The target was a WD40 repeat domain-containing protein from Nostocaceae.

Target sequence: MPLSCRVLACGIRENQVCVWEFLSDRIIHTLRGTAPCLMSKNGRILIYSTGNNEIIVWDLALNSQLCTLQGHTAPIGYIAMSNDYEFIASYSIDRTIKIWGLVEE

Starting binder sequence: NHLSPLELFRAIVKKNESDEIGRKVIISYNDLLKNNGVSDEQFKEALRETFRKIGVSEELIEEILSQDFGKYEIGFELIEENGIKIKRVVLIPQ

The two are predicted to dock like this:
Amino acid sequence: MPLSCRVLACGIRENQVCVWEFLSDRIIHTLRGTAPCLMSKNGRILIYSTGNNEIIVWDLALNSQLCTLQGHTAPIGYIAMSNDYEFIASYSIDRTIKIWGLVEE
Amino acid sequence: NHLSPLELFRAIVKKNESDEIGRKVIISYNDLLKNNGVSDEQFKEALRETFRKIGVSEELIEEILSQDFGKYEIGFELIEENGIKIKRVVLIPQ
Repeated sequence: MPLSCRVLACGIRENQVCVWEFLSDRIIHTLRGTAPCLMSKNGRILIYSTGNNEIIVWDLALNSQLCTLQGHTAPIGYIAMSNDYEFIASYSIDRTIKIWGLVEE
Repeated sequence: NHLSPLELFRAIVKKNESDEIGRKVIISYNDLLKNNGVSDEQFKEALRETFRKIGVSEELIEEILSQDFGKYEIGFELIEENGIKIKRVVLIPQ
């Protein structure tokens, strides 16, 4: 397998979203955000919550934010993401369930 | 019916989505079914397969689909951020 397929993990450490290389436990990124957080299976896309009830979509290959998913009015309790990260589902304490689909362009 | 559940979900989104960035379309569940010519069972199967594709846990899917959708509104929105267009479908319990 190419080195680009190394195993990355994400989670919350010391109230920050952290991305680390699993085997070495070396921290790759530290980002301002909260749970829940989730990484795509290919390790390219990270999604995570903020204190402003938003979901950040972060491209780990570009080390930059792709977009912010706004609209929830209370903390995010659950997120899920398709393998191709075309679709994201979120559930919030605001009692709504949102399905987010990225439109190609 | 010659649409798969996923194709049906996408077709319903396409028919009801806003054609203007930032404009919300909100419709009662029962009116959504009527306007699209689909049954409660067809829509729920379309949702089930969409949630499965997204990777939502089977337990949460069942919890969602056990609700009385007759008390729901469904929201459709097209938004844009950083050059990326995002379709949003919202299940809104009343």

All structures and binding outcomes described here were computed, and none was measured.

The first candidate carried the replacement I86V in the binder's third strand, where Ile86 rested against the target's Trp100 and Leu102. With I86V, the binder ranked below the starting design in predicted binding. Valine kept both neighbors and also reached the target's Leu69, so no lost partner explained the result, although the smaller side chain may have filled this hydrophobic site less completely. The starting design remained the template, the best design so far and the basis for the next candidate.

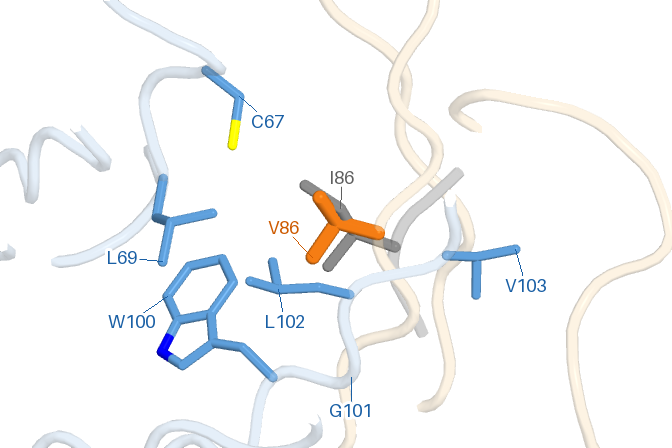
I86V is shown near target residues including Leu69, Trp100 and Leu102, with the old side chain in gray, the new one in orange and the target's residues in blue. These views use one predicted model apiece and draw its polar contacts as dashes; the text goes by what most predictions agree on, which may be fewer bonds.

K87S altered the next strand position, where Lys87 formed a backbone hydrogen bond with the target's Gly101 and lay against Val103. This candidate was predicted to be about as good a binder as the template and was not kept. Serine lost the Val103 contact but preserved the backbone bond, suggesting that the main chain mattered more here than the side chain.

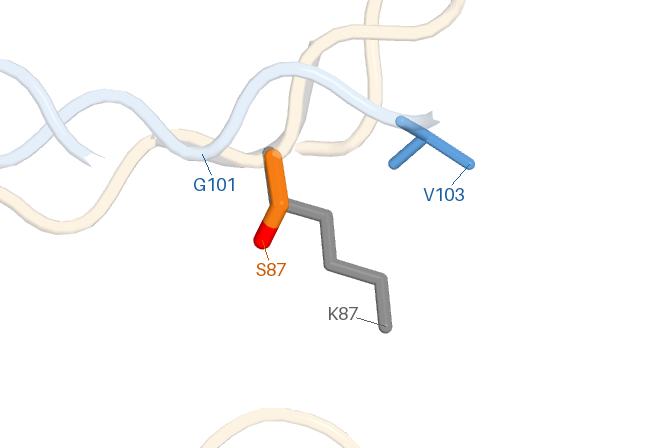
K87S is shown beside the target's Gly101 and Val103.

E81S fell in the binder's second strand, where Glu81 touched the target's Cys67 and Thr68 and hydrogen-bonded to the backbone of Thr68. With E81S, the binder was predicted to hold the target more firmly, and this candidate became the template. Serine no longer pressed against Thr68 but retained the hydrogen bond and the Cys67 contact. The binder's Asn82 gained a hydrogen bond to the target backbone at Gln65, and the binder's Phe9 met the target's Ile99. A short, uncharged side chain may have let the strand and adjoining loop settle more comfortably.

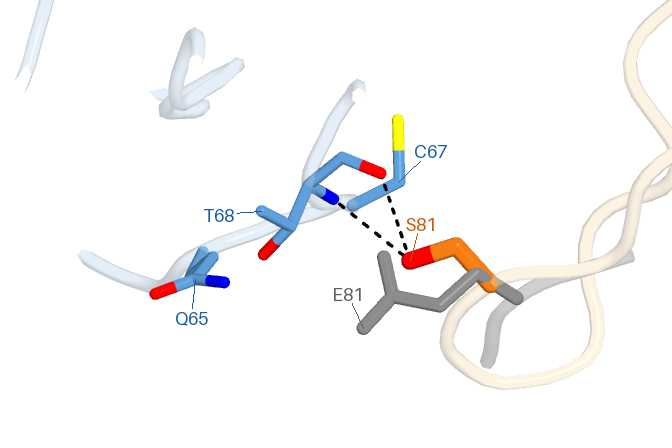
E81S is shown with the target's Gln65, Cys67 and Thr68.

G70S replaced a binder loop glycine that had no steady contact with the target. Its computed binding was judged roughly equivalent to that of the template, which stayed in place. Serine made no lasting contact either, and the loop apparently had room for a small side chain.

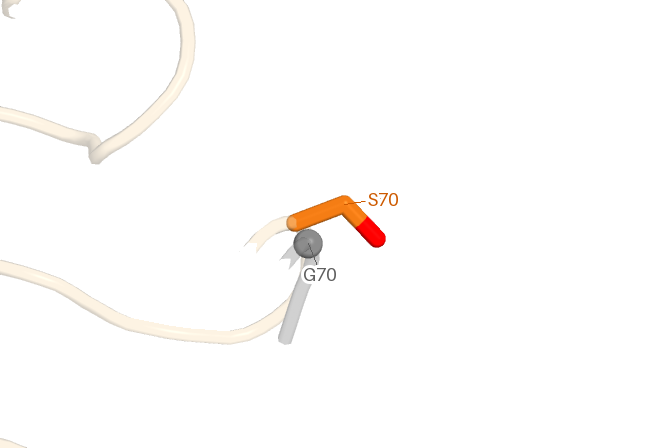
G70S is shown with no target residue close enough to be drawn.

V90S changed a valine in the binder's third strand that sat against the target's Thr96 and Lys98. The replacement was predicted to benefit binding, and it joined E81S in the template. Serine traded those packing contacts for a hydrogen bond to Lys98, while the binder's Ile92 and Pro93 both gained contact with Thr96. A hydroxyl group probably suited this polar patch better than valine's methyl groups, and the new packing at the end of the strand may also have helped.

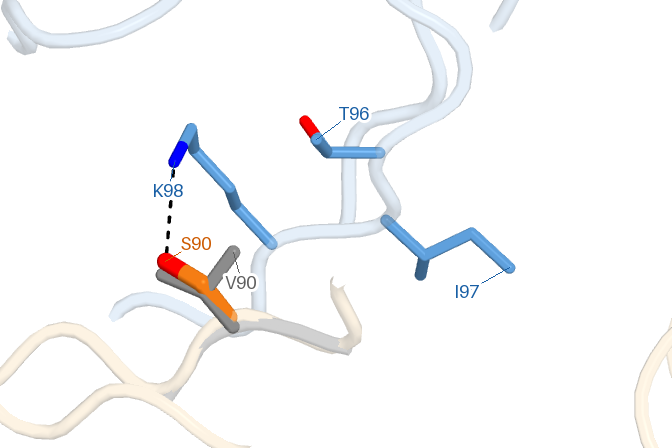
V90S is shown opposite the target's Thr96, Ile97 and Lys98.

S57T lay in a binder loop, where the backbone of Ser57 hydrogen-bonded to the target's Tyr78. This candidate was expected to bind much like the template and was set aside. Threonine made the same backbone bond, and its extra methyl group found no new partner.

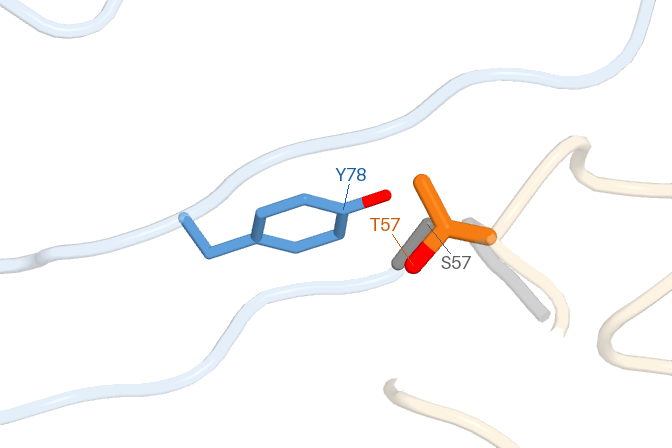
S57T is shown next to the target's Tyr78.

K53R altered the binder's third helix, where Lys53 formed a salt bridge with the target's Asp84 and leaned on Phe87. With K53R, the binder ranked alongside the template in predicted binding, so lysine stayed. Arginine bridged to both Asp84 and Glu86 of the target but gave up the Phe87 contact. The added bridge may have been worth little because charged groups on a surface already interact well with water.

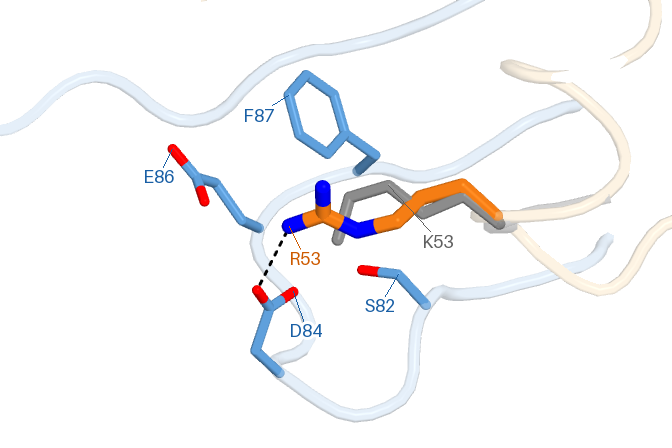
K53R is shown among the target's Ser82, Asp84, Glu86 and Phe87.

R88S shortened a side chain in the binder's third strand. Arg88 hydrogen-bonded to the target backbone at Gln70 and lay against Trp100 and Lys98, close to the latter's like charge. The candidate was modelled as about as good a binder as the template and was not adopted. Serine kept only the Trp100 contact, so relief of charge repulsion may have offset the lost interactions. Elsewhere, the binder's Ile54 lost its backbone bonds to the target's Met81 and Ser82 and its contact with Ile88, while the binder's Phe9 and Thr50 reached the target's Phe87.

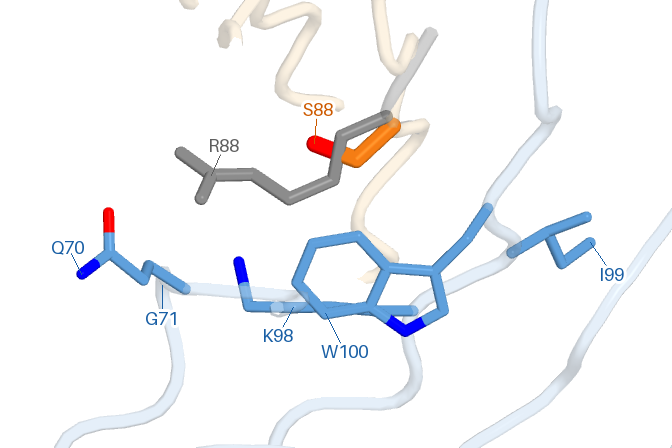
R88S is shown near target residues including Gln70, Lys98 and Trp100.

R88H replaced the same arginine, with its contacts to the target's Gln70, Lys98 and Trp100. With R88H, the binder was predicted to hold the target about as firmly, and the template was unchanged. Histidine, which is usually uncharged, still touched Lys98 and Trp100 but lacked the Gln70 bond. The binder's Phe9, Thr50 and Ile54 changed contacts much as they had with serine. Both results suggested that arginine offered little net advantage.

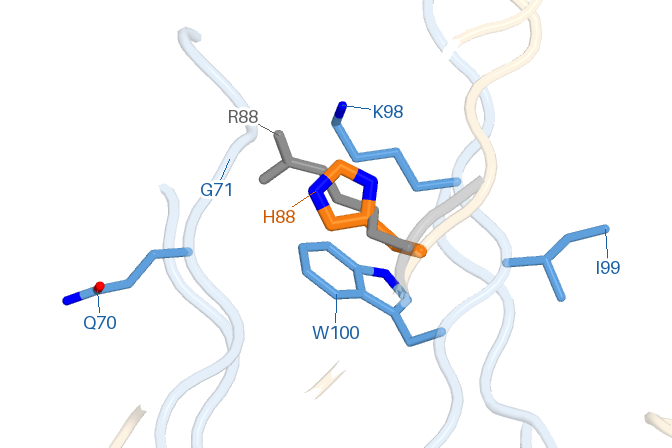
R88H is shown near target residues including Gln70, Lys98 and Trp100.

I64L fell in the binder's fourth helix, where Ile64 touched the target's Ile97. Its computed binding was judged comparable to the template's, and it was not carried forward. Leucine maintained that contact, so either hydrophobic shape seemed adequate. Again the binder's Ile54 lost its backbone bonds to the target while Phe9 and Thr50 gained contacts, a shift that was therefore not specific to replacements at position 88.

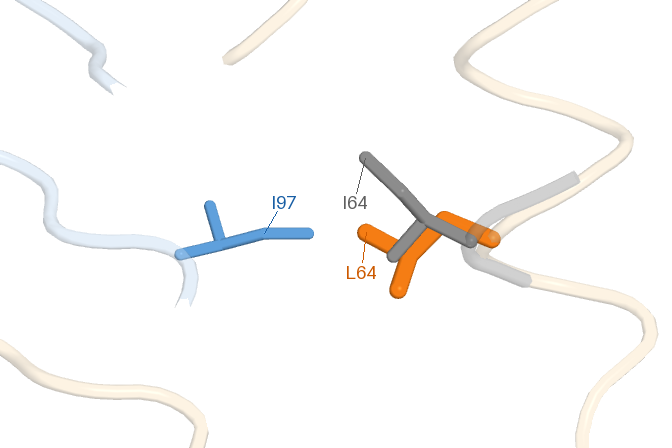
I64L is shown beside the target's Ile97.

D19N removed a negative charge from a binder loop position with no persistent target contact. The replacement was predicted to be neutral for binding and was left out. Asparagine also found no steady partner, consistent with a position outside the interface.

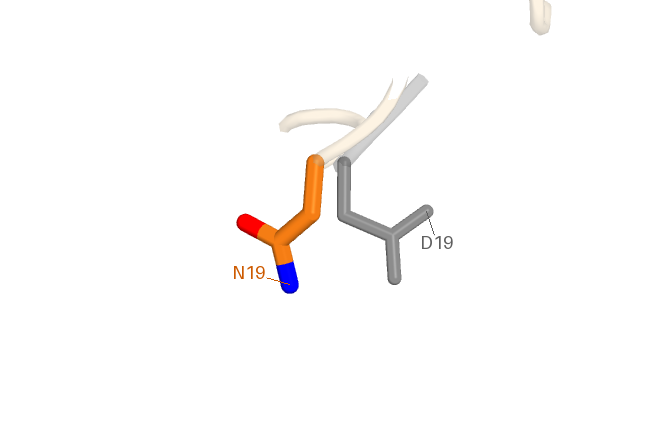
D19N is shown with no target residue near enough to appear.

K53D reversed the charge of the binder lysine that paired with the target's Asp84 and touched Phe87. The candidate was expected to bind about as tightly as the template, which was retained. Aspartate only grazed the target's Ser82, and a salt bridge that the template's Arg10 made with the target's Glu86 also disappeared. The result suggested that these charge pairs contributed little overall.

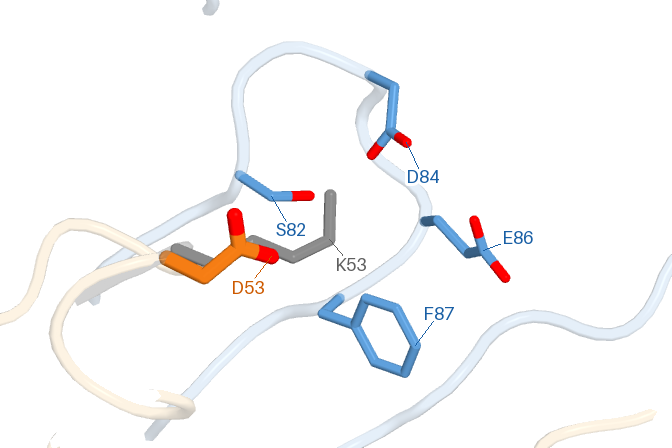
K53D is shown among the target's Ser82, Asp84, Glu86 and Phe87.

S57L put a larger, hydrophobic residue in place of the loop serine whose backbone bonded to the target's Tyr78. With S57L, the binder ranked about level with the template in predicted binding, and serine stayed. Leucine kept the bond and added packing against Tyr78, while the bridge from the binder's Arg10 to the target's Glu86 was lost. The extra hydrophobic contact apparently brought little.

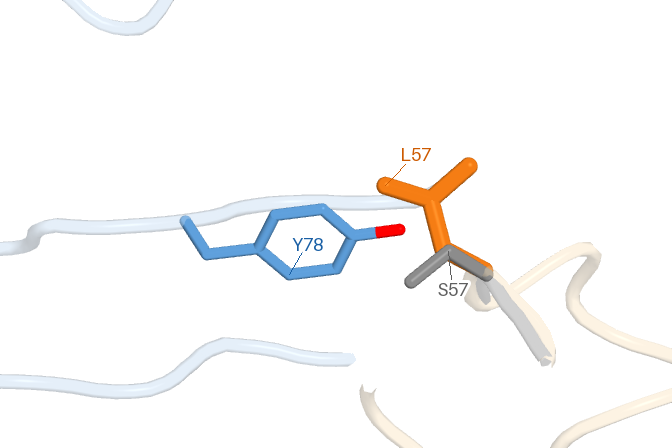
S57L is shown next to the target's Tyr78.

L91A trimmed a side chain in the binder's third strand, where Leu91 both nestled against the target's Ile97 and paired with its backbone. This candidate was predicted to be a far worse binder than the template and was discarded. No bound arrangement could be modelled with confidence, so alanine's contacts were unknown. Alanine offers much less hydrophobic surface, and its small size may have loosened the strand pairing or the binder's own fold.

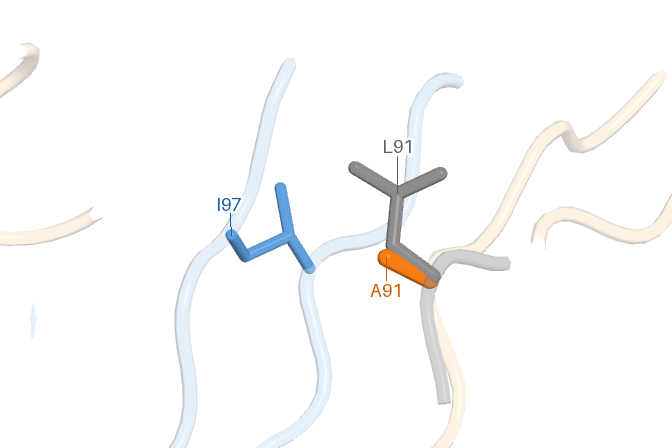
L91A is shown with the target's Ile97.

L60T altered the binder's fourth helix, where Leu60 rested on the target's Tyr78. With L60T, the binder was predicted to hold the target about as firmly, leaving the template as it was. Threonine made no steady target contact, and the binder lost the backbone bonds from its Ser57 and Ile54 to the target's Tyr78 and Ser82, respectively. The binder's Lys53 gained a salt bridge with the target's Glu86. Leucine's contact with Tyr78 thus appeared dispensable.

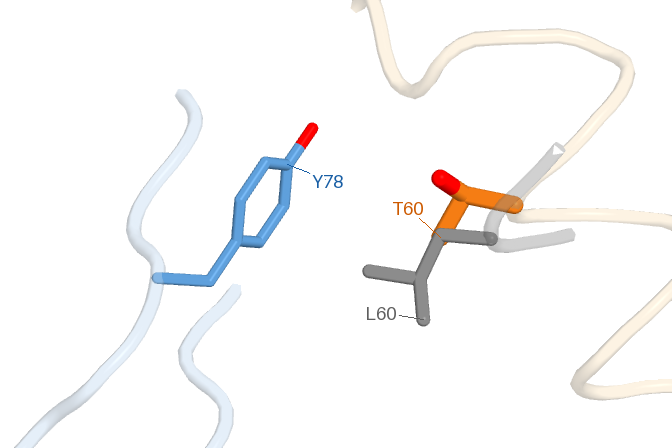
L60T is shown near the target's Tyr78.

K53E placed glutamate where the binder's lysine had met the target's Asp84 and Phe87. Its computed binding was judged about the same as the template's, and it was not kept. Like aspartate, glutamate merely brushed the target's Ser82, and the binder's Arg10 lost its bridge to the target's Glu86. Position 53 seemed to tolerate either charge.

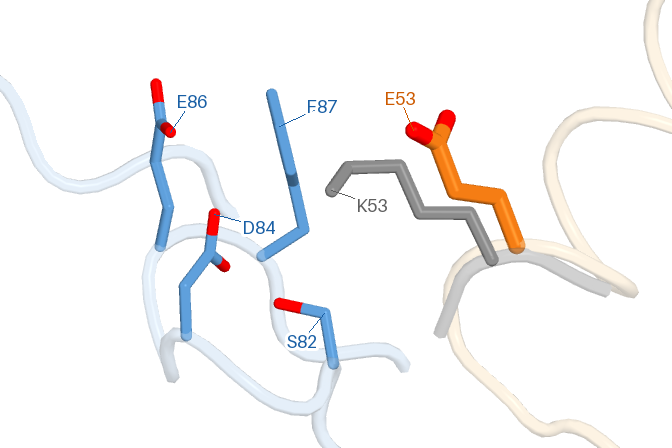
K53E is shown among the target's Ser82, Asp84, Glu86 and Phe87.

R10H changed the binder's first helix, where Arg10 bridged to the target's Glu86 and lay against Phe87. The replacement was predicted to be neutral for binding and was not adopted. Histidine made only glancing contact with Phe87, and the binder's Lys53 lost its bridge to the target's Asp84. This again implied that pairing with the acidic loop was optional.

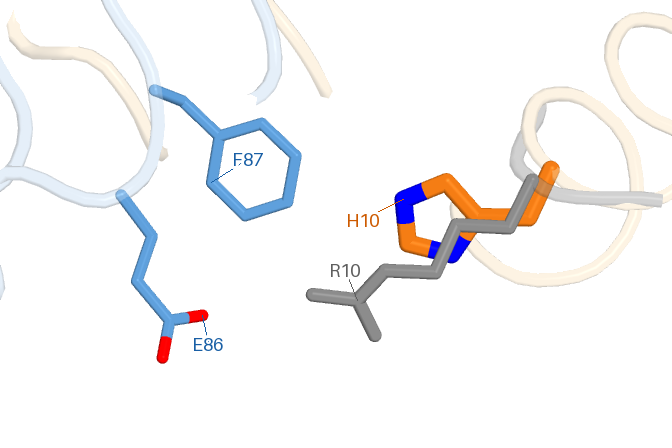
R10H is shown beside the target's Glu86 and Phe87.

The best design overall carried E81S and V90S, and it ranked far above the starting design in predicted binding, with a confidently modelled interface.

Final binder sequence: NHLSPLELFRAIVKKNESDEIGRKVIISYNDLLKNNGVSDEQFKEALRETFRKIGVSEELIEEILSQDFGKYEIGFELIESNGIKIKRVSLIPQ

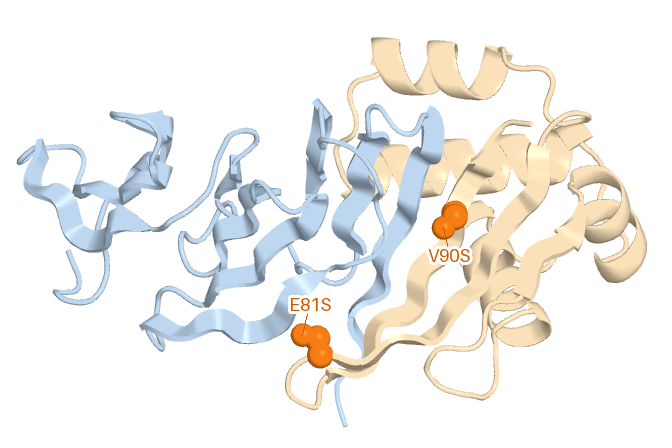
The whole final complex is shown with the target in pale blue, the binder in pale orange and the side chains that differ from the start as orange spheres.

The predictions favored a binder whose third strand paired along the target's backbone, with Lys85, Lys87, Val89 and Leu91 bonded to the target's Val103, Gly101, Ile99 and Ile97, respectively. Along this strand they favored substantial hydrophobic side chains at positions 91 and 86, with leucine against the target's Ile97 and isoleucine against its Trp100. They preferred a small, uncharged hydrogen-bonding residue, serine, at binder positions 81 and 90, facing the target's Thr68 backbone and Lys98. The binder's Phe51 and Ile54 supplied further hydrophobic contacts in the model, but neither was varied, so their importance remained untested.

The changes to avoid, on these predictions, were shrinking Leu91 to alanine and, less severely, Ile86 to valine. Adding or removing salt bridges at the target's Asp84 and Glu86, or adjusting the packing around its Tyr78, made little predicted difference.